The target is an ImmA/IrrE family metallo-endopeptidase from Actinomyces.

Target sequence: MGTVTDRRIEWMESVAHVAGVTVEYTPTSSLDGFYEHAQRRITINSRLSTVQTVGVLAHELIHALHAHDGPQTEAIEARVDKLAARLLISPAEYAQAERLCGPHAGAIARELELPCWVVQAWQEQAYPMRDASSASRCNDECW

Starting binder, a 72-residue miniprotein: MSKEQKRRIKAYYKLSKKALKALKKIKKKYSGGELEKLQRKVARKFRKGLIKNGQPAEFAEALEKRILEALK

Modelled complex:
Amino acid sequence: MGTVTDRRIEWMESVAHVAGVTVEYTPTSSLDGFYEHAQRRITINSRLSTVQTVGVLAHELIHALHAHDGPQTEAIEARVDKLAARLLISPAEYAQAERLCGPHAGAIARELELPCWVVQAWQEQAYPMRDASSASRCNDECW
Amino acid sequence: MSKEQKRRIKAYYKLSKKALKALKKIKKKYSGGELEKLQRKVARKFRKGLIKNGQPAEFAEALEKRILEALK
């Protein structure tokens, strides 16, 4: 029994299993991950870091649970990102991270061990007391 | 992960394992309409437990629906 992956990954894999969805990891060069509804299969690029995998798996799991089939609109993809953020970050967890490291999404993402885009999605939907442009700004390379 | 993140994720994992165990047990003992009734009860309890432990309702509701579809 060697080192185990992130507990969030383990939990999301168990959720997929209960829902009849397989999760496979394979090296790819073109996509971070995708969900194929006909096969009930999530595929994750095995070259991703653990932190990247947490975010991508959450995103694809939401597609799977909503039975999304094929490409989705930009609006639906944005809602998937926002739900993924709410799945991965509770309000209490966000508040504590912000108190510890300030309001910049990159700093919060490092504290919570999440991709920056996850924190940005959280801030865009749920943070009424902050300047959204300031709180959500991360560099263009967060993706 | 923070202490709060770890606690929340552990709670979700425990609930998932409990749901899976319950589904396997009732499949061994029941069939037909009675099995379907019990499957709906297990899935509903799982959804409610996840929400009580902080999971977004939209996610837990989608999961409940997908579990029941997968069991058909």

Every structure and every effect on binding described here is a computational prediction, not a measurement.

Predicted binding strength for the P56W/R66W mutant is lower than for the starting design, which remains the incumbent. The binder's Pro56, in the loop before helix 3, rests against target Leu83, Arg86 and Leu87, whereas tryptophan there keeps only Arg86. In helix 3, Trp66 spreads over target Ala19, Val21, Leu61, Ala64 and Leu65 but lacks the hydrogen bond that Arg66 makes to the Leu65 backbone. The added nonpolar contact apparently fails to cover these losses, though the cost cannot be assigned to either replacement.

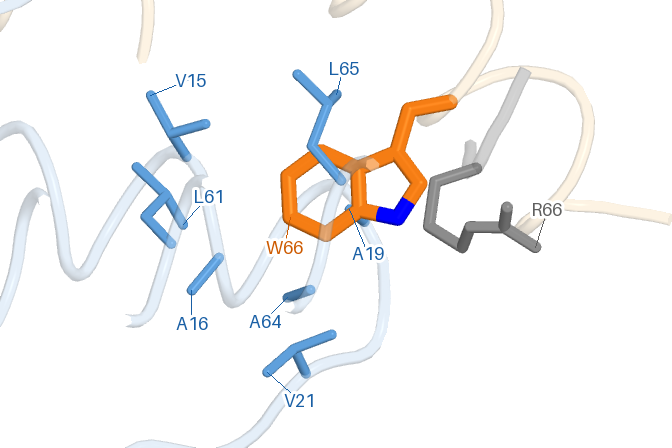
R66W near target Ala19, Val21, Leu61, Ala64 and Leu65, with the old side chain gray, the new one orange and target residues blue. Dashes in these pictures mark polar contacts in a single prediction; the text goes by what most predictions agree on, which may be fewer bonds.

Introduced into helix 3, A62F is a predicted setback for binding. The binder's Ala62 sits against target Leu65 and His66, and phenylalanine retains only His66. Farther away, binder Arg8 loses its hydrogen bond to the target's Leu87 backbone. The ring may be too bulky for this spot, shifting the whole binder.

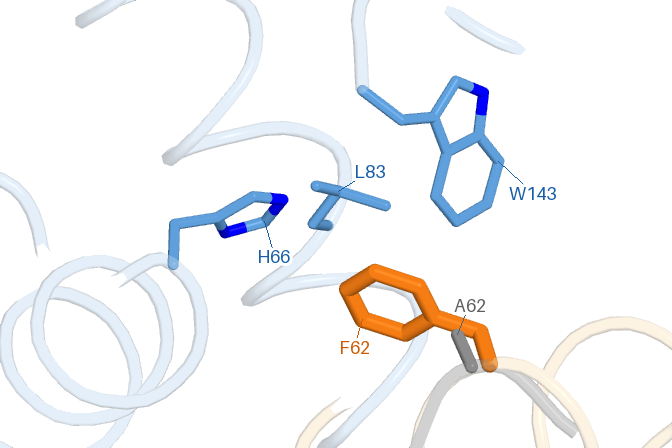
A62F with target His66, Leu83 and Trp143, the old binder laid onto the new pose.

Grafting L63Q onto the incumbent greatly loosens its predicted grip on the target. The binder's Leu63, also in helix 3, lies against target Val15 and Leu65, and with glutamine the binder can no longer be placed reliably. A polar amide would give up its water here and find no hydrogen-bonding partner in those side chains, a likely reason for the loss.

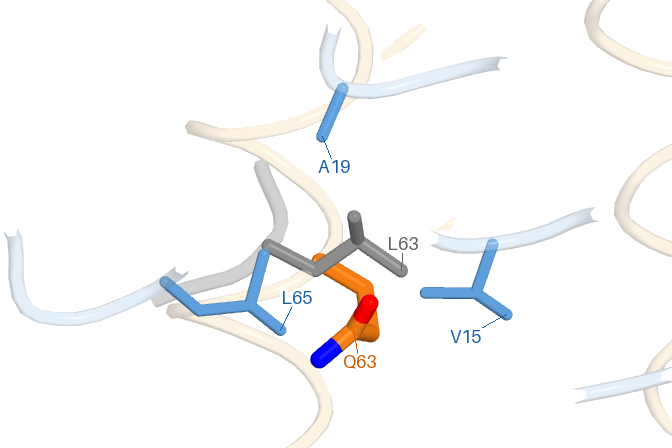
L63Q laid onto the earlier pose, with target Val15, Ala19 and Leu65.

With F59K in place, modelled binding is much weaker than for the incumbent. The binder's Phe59, in helix 3, nestles among target Val15, Leu61, Ile62, Leu65 and Leu87. The lysine mutant docks differently, with Lys59 only grazing target Glu10 and Trp11. Burying a charge in that hydrophobic pocket is presumably too costly.

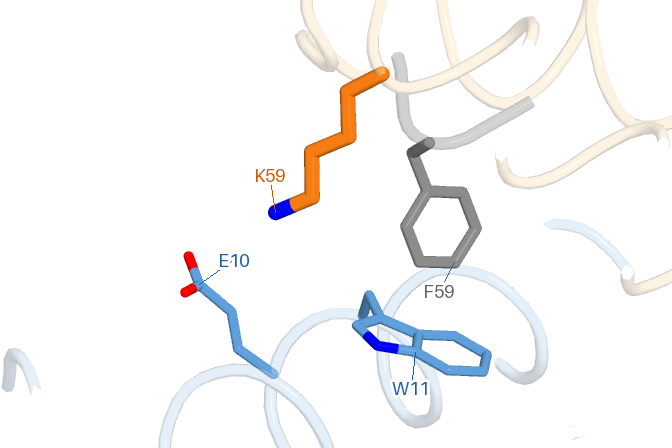
F59K with target Glu10 and Trp11, the old binder laid onto the new pose.

Predicted affinity for the R8Y mutant falls far below the incumbent's. From helix 1, the binder's Arg8 hydrogen-bonds to the backbone of target Leu87 and Leu88, forms a salt bridge with Glu93 and leans on Ser90. Tyrosine keeps only the Ser90 contact, and the salt bridge from binder Glu58 to target Arg86 also disappears. A neutral ring seems a poor substitute for a guanidinium group that serves both backbone carbonyls and an acid.

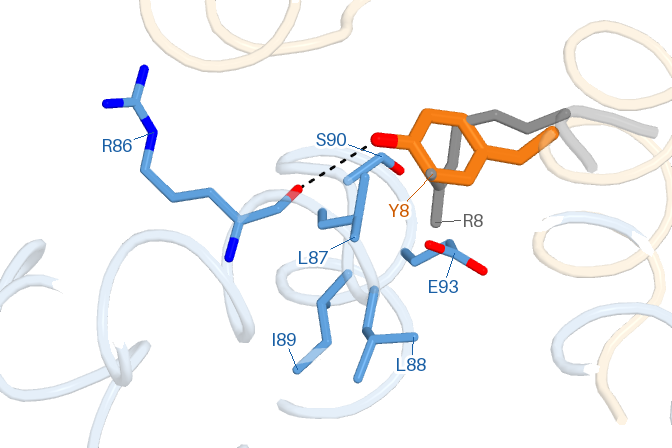
R8Y with target Leu87, Leu88, Ser90 and Glu93.

In this binder, I9L/L63Q is computed to be a severe setback for binding. The binder's Ile9, in helix 1, normally contacts target Arg7, Arg8 and Trp11, but the mutant has no dependable docking position. L63Q alone does the same, so nothing can be concluded about leucine at position 9.

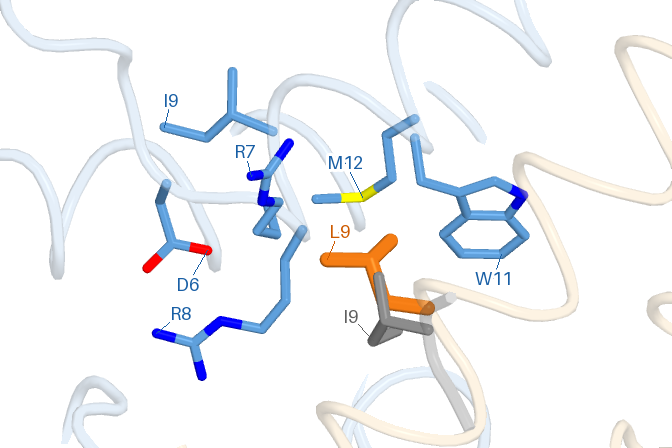
I9L laid onto the earlier pose, with target Arg7, Arg8 and Trp11.

Adding L63A/A70P to the incumbent sharply loosens its modelled grip. No trustworthy complex emerges. Alanine removes most of the side chain that meets target Val15 and Leu65. The binder's Ala70 only brushes target Ala19 and Gly20, but proline there could disrupt the end of helix 3. Either replacement might be responsible.

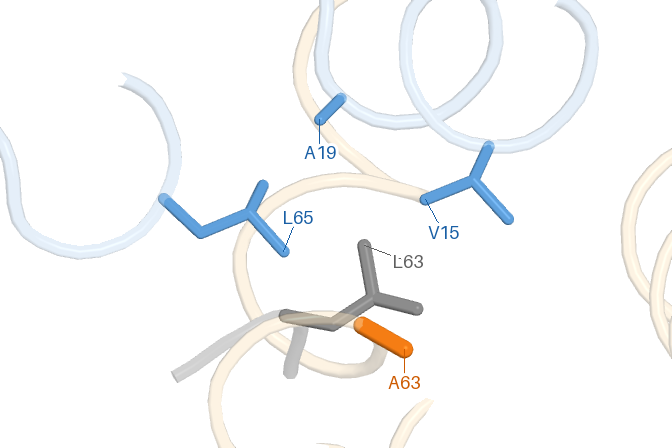
L63A laid onto the earlier pose, with target Val15, Ala19 and Leu65.

With F59V in place, predicted binding is about the same as for the incumbent, which is retained. Valine keeps contact with target Ile62 and picks up Leu83, while giving up Val15, Leu61, Leu65 and Leu87. Binder Glu58 also loses its salt bridge to target Arg86. The contacts do not explain why so little changes, but the contrast with lysine suggests that nonpolar character matters more here than filling the pocket.

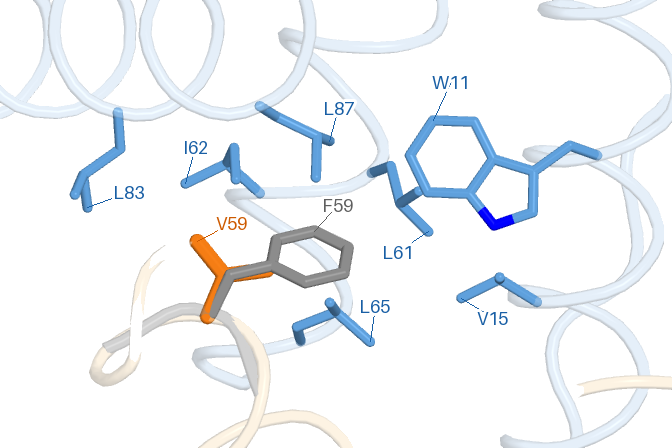
F59V with target Val15, Ile62, Leu65, Leu83 and Leu87.

Computed binding strength for the E58I/I67R mutant is far lower than for the incumbent. In helix 3, the binder's Glu58 lies on target Leu83 and pairs with Arg86, while Ile67 touches target Val18. The mutant's placement is too uncertain to read new contacts. Isoleucine cannot form the salt bridge and arginine puts a charge at a nonpolar contact, so both are plausible causes.

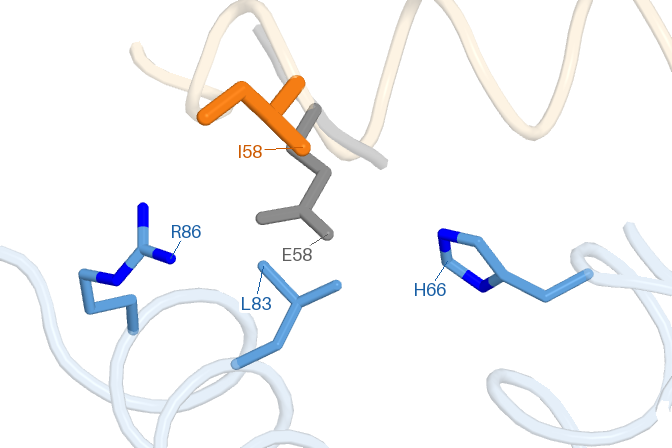
E58I laid onto the earlier pose, with target His66, Leu83 and Arg86.

Introduced alone, F59Q is a large predicted setback for binding. Glutamine touches target Leu83 and hydrogen-bonds to its backbone, but makes none of phenylalanine's pocket contacts. Binder Gln5 also lets go of target Leu112. Alongside the lysine and valine mutants, this suggests that polarity is what the site rejects, even without a charge.

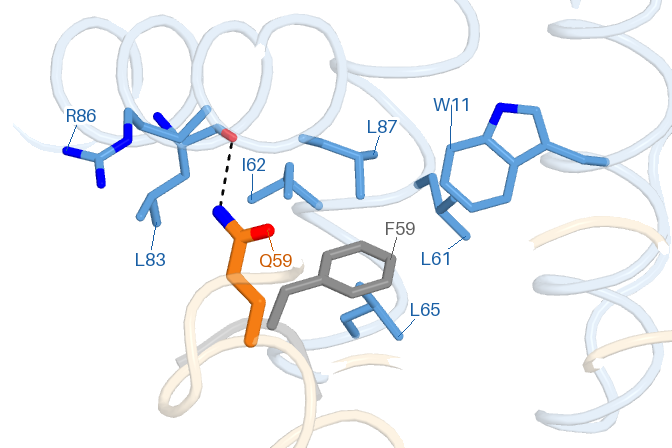
F59Q with target Ile62, Leu65, Leu83 and Leu87.

Grafting R8K onto the incumbent is predicted to weaken its grip drastically. The binder loses any well-defined position on the target. Lysine preserves the charge, but its single amino group probably cannot span the backbone of target Leu87 and Leu88 and the side chain of Glu93. Taken with R8Y, this points to a need for arginine's particular shape.

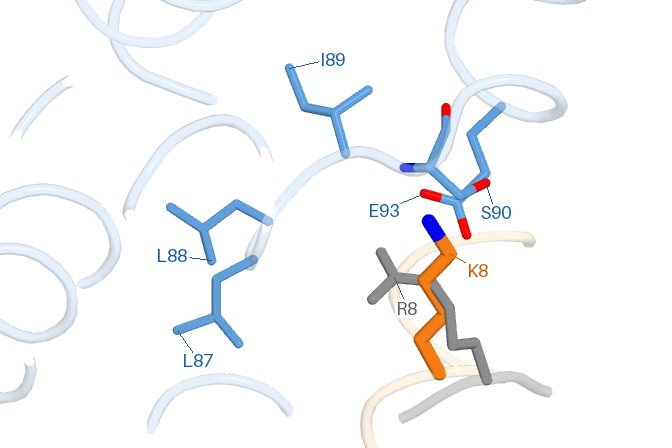
R8K laid onto the earlier pose, with target Leu87, Leu88, Ser90 and Glu93.

With F59I/L63E in place, binding is expected to be much weaker than for the incumbent. There is no reliable complex to inspect. Both binder positions normally meet target Val15 and Leu65. Since valine is tolerated at 59 and glutamine is not at 63, the glutamate is the likelier cause, although neither replacement is tested alone.

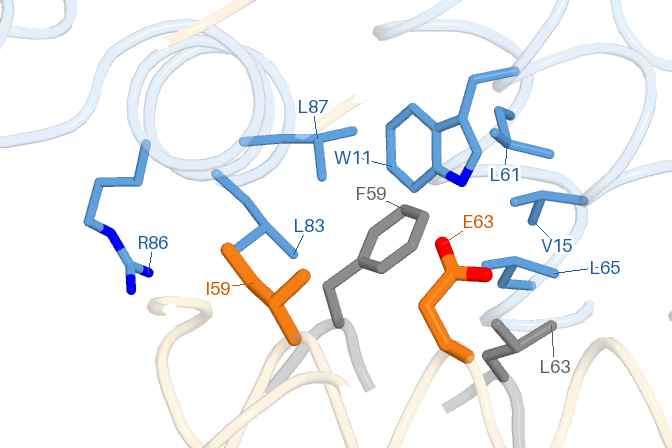
F59I/L63E laid onto the earlier pose, with target Val15, Leu61, Leu65 and Leu87.

Predicted binding strength for the I9V/E58R mutant is lower than for the incumbent. The shorter Val9 still meets target Arg7 and Arg8 but no longer reaches Trp11. Arg58 makes no lasting contact, and the binder's nearby Pro56 comes away from target Leu83, Arg86 and Leu87. Repulsion from target Arg86 could account for that retreat, but the two replacements are not separated.

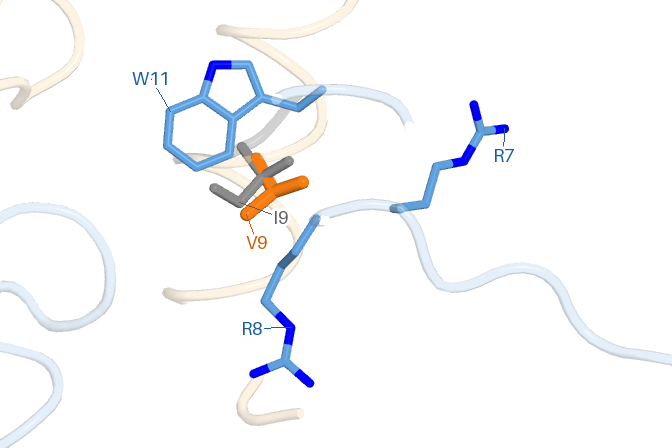
I9V with target Arg7, Arg8 and Trp11.

The F59Y/L63M pair is a major setback for modelled binding. Although both replacements look conservative, the mutant finds no convincing site on the target. Tyrosine may carry a hydroxyl into the nonpolar pocket, and flexible methionine may fit target Val15 and Leu65 less well than branched leucine. Which matters more is unresolved.

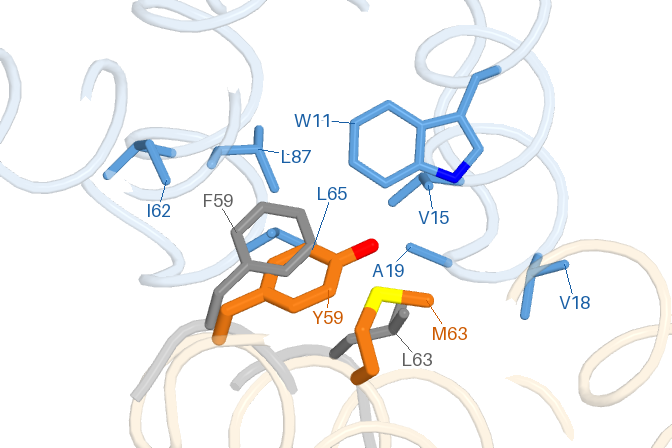
F59Y/L63M with target Trp11, Val15, Ile62, Leu65 and Leu87.

Grafting I9Q/Y12V onto the incumbent leaves its predicted grip essentially unchanged, and the pair is not kept. In helix 1, Gln9 contacts target Arg7, Arg8 and Trp11 just as isoleucine does, and Val12 touches Trp11 just as tyrosine does. Binder Ser16 gains a hydrogen bond to target Ser14, while binder Phe59 loses target Val15 and Ile62. This part of helix 1 appears fairly forgiving, perhaps because it faces a partly polar surface.

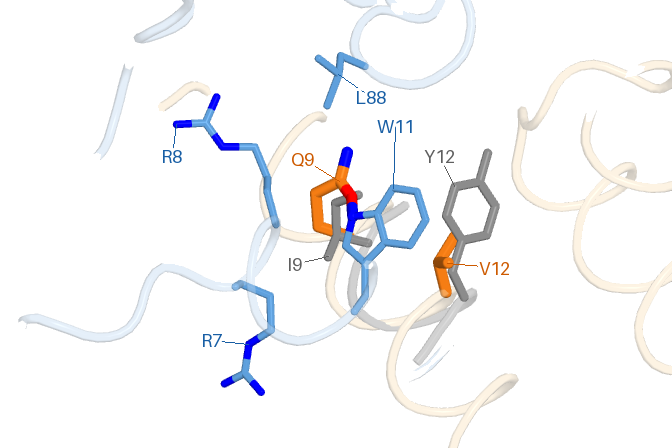
I9Q/Y12V with target Arg7, Arg8 and Trp11.

With Y12F/Y13K in place, predicted binding is stronger than for the incumbent, and this mutant becomes the new incumbent. Phe12 keeps the contact with target Trp11 and extends to Val15. Tyr13 lies against target Trp11 and Ser14, whereas Lys13 has no persistent partner. Elsewhere, binder Leu63 gains target Ala19 and binder Glu58 gains His66, while the start of helix 1 releases target Leu112 and Glu113. Removing the ring at 13 may let the binder settle differently, but this mutant alone cannot apportion the gain.

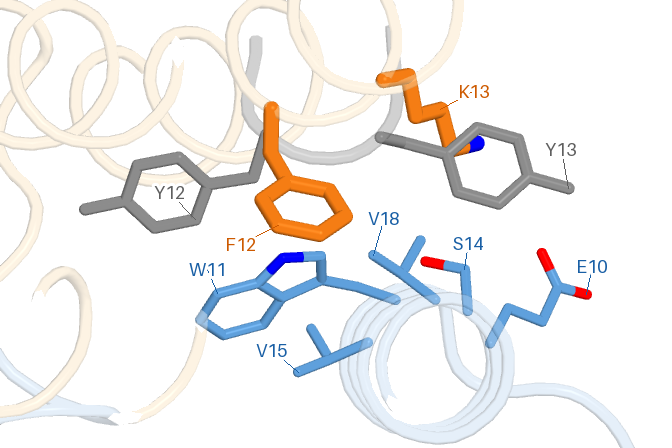
Y12F/Y13K with target Glu10, Trp11, Ser14, Val15 and Val18.

Predicted binding strength for the F12Y mutant is level with the incumbent, so Phe12 stays. The restored tyrosine still lies on target Trp11 and Val15 and adds hydrogen bonds to Ser14 and the Val15 backbone, which may merely repay the cost of taking its hydroxyl out of water. This mutant differs from the starting design only by Y13K, so that replacement probably supplies most of the preceding gain, despite making no steady contact itself.

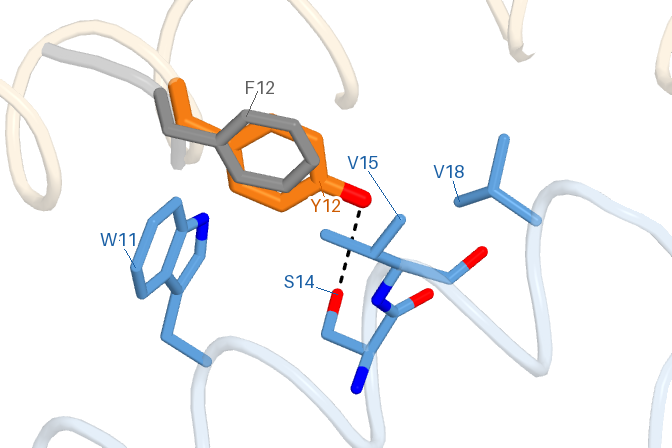
F12Y with target Trp11, Ser14, Val15 and Val18.

Introduced into the incumbent, Q55Y is a predicted improvement for binding and is carried forward. The incumbent's Gln55, in the loop before helix 3, touches only target Trp11. Tyrosine lies against both Trp11 and Leu87 and hydrogen-bonds to Trp11, so it plausibly suits a surface that is mostly nonpolar but offers a polar partner. Binder Arg8 also gains a hydrogen bond to the target's Arg86 backbone, and binder Ser2 takes over from Gln5 against target Glu93.

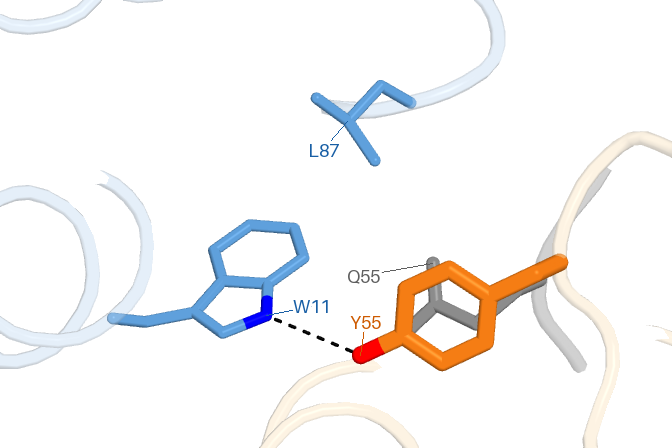
Q55Y with target Trp11 and Leu87.

The best design overall carries Y12F/Y13K/Q55Y. It is predicted to bind far better than the starting design, and its interface is modelled with confidence.

Final sequence: MSKEQKRRIKAFKKLSKKALKALKKIKKKYSGGELEKLQRKVARKFRKGLIKNGYPAEFAEALEKRILEALK

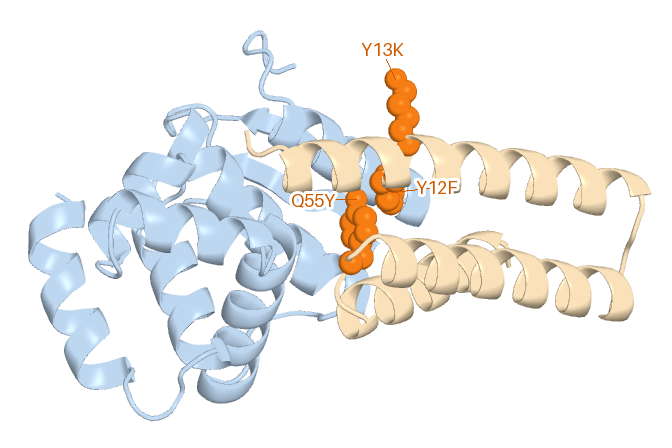
The final complex, with the target pale blue, the binder pale orange and side chains that differ from the start as orange spheres.

The predictions favor a binder that presents nonpolar side chains from helix 3 to the patch around target Val15, Leu65 and Leu87. Position 59 accepts phenylalanine or valine, but not lysine or glutamine. Position 63 is best left as leucine, since every mutant that alters it fares far worse, though only glutamine is tested alone. Position 62 prefers small alanine to phenylalanine.

The favored polar anchor is binder Arg8, which in the final design hydrogen-bonds to the backbone of target Arg86 and Leu87. Neither lysine nor tyrosine stands in for it. Around target Trp11, the predictions favor tyrosine at binder position 55, accept either phenylalanine or tyrosine at 12, and appear to prefer lysine to tyrosine at 13. Position 9 tolerates glutamine, at least alongside Val12.

Binder Pro56, Glu58, Arg66 and Ile67 are sensible to keep, although the evidence for each comes only from paired replacements. The main things to avoid, by these predictions, are polar or charged groups in the hydrophobic patch, bulk at position 62 and the loss of arginine at position 8.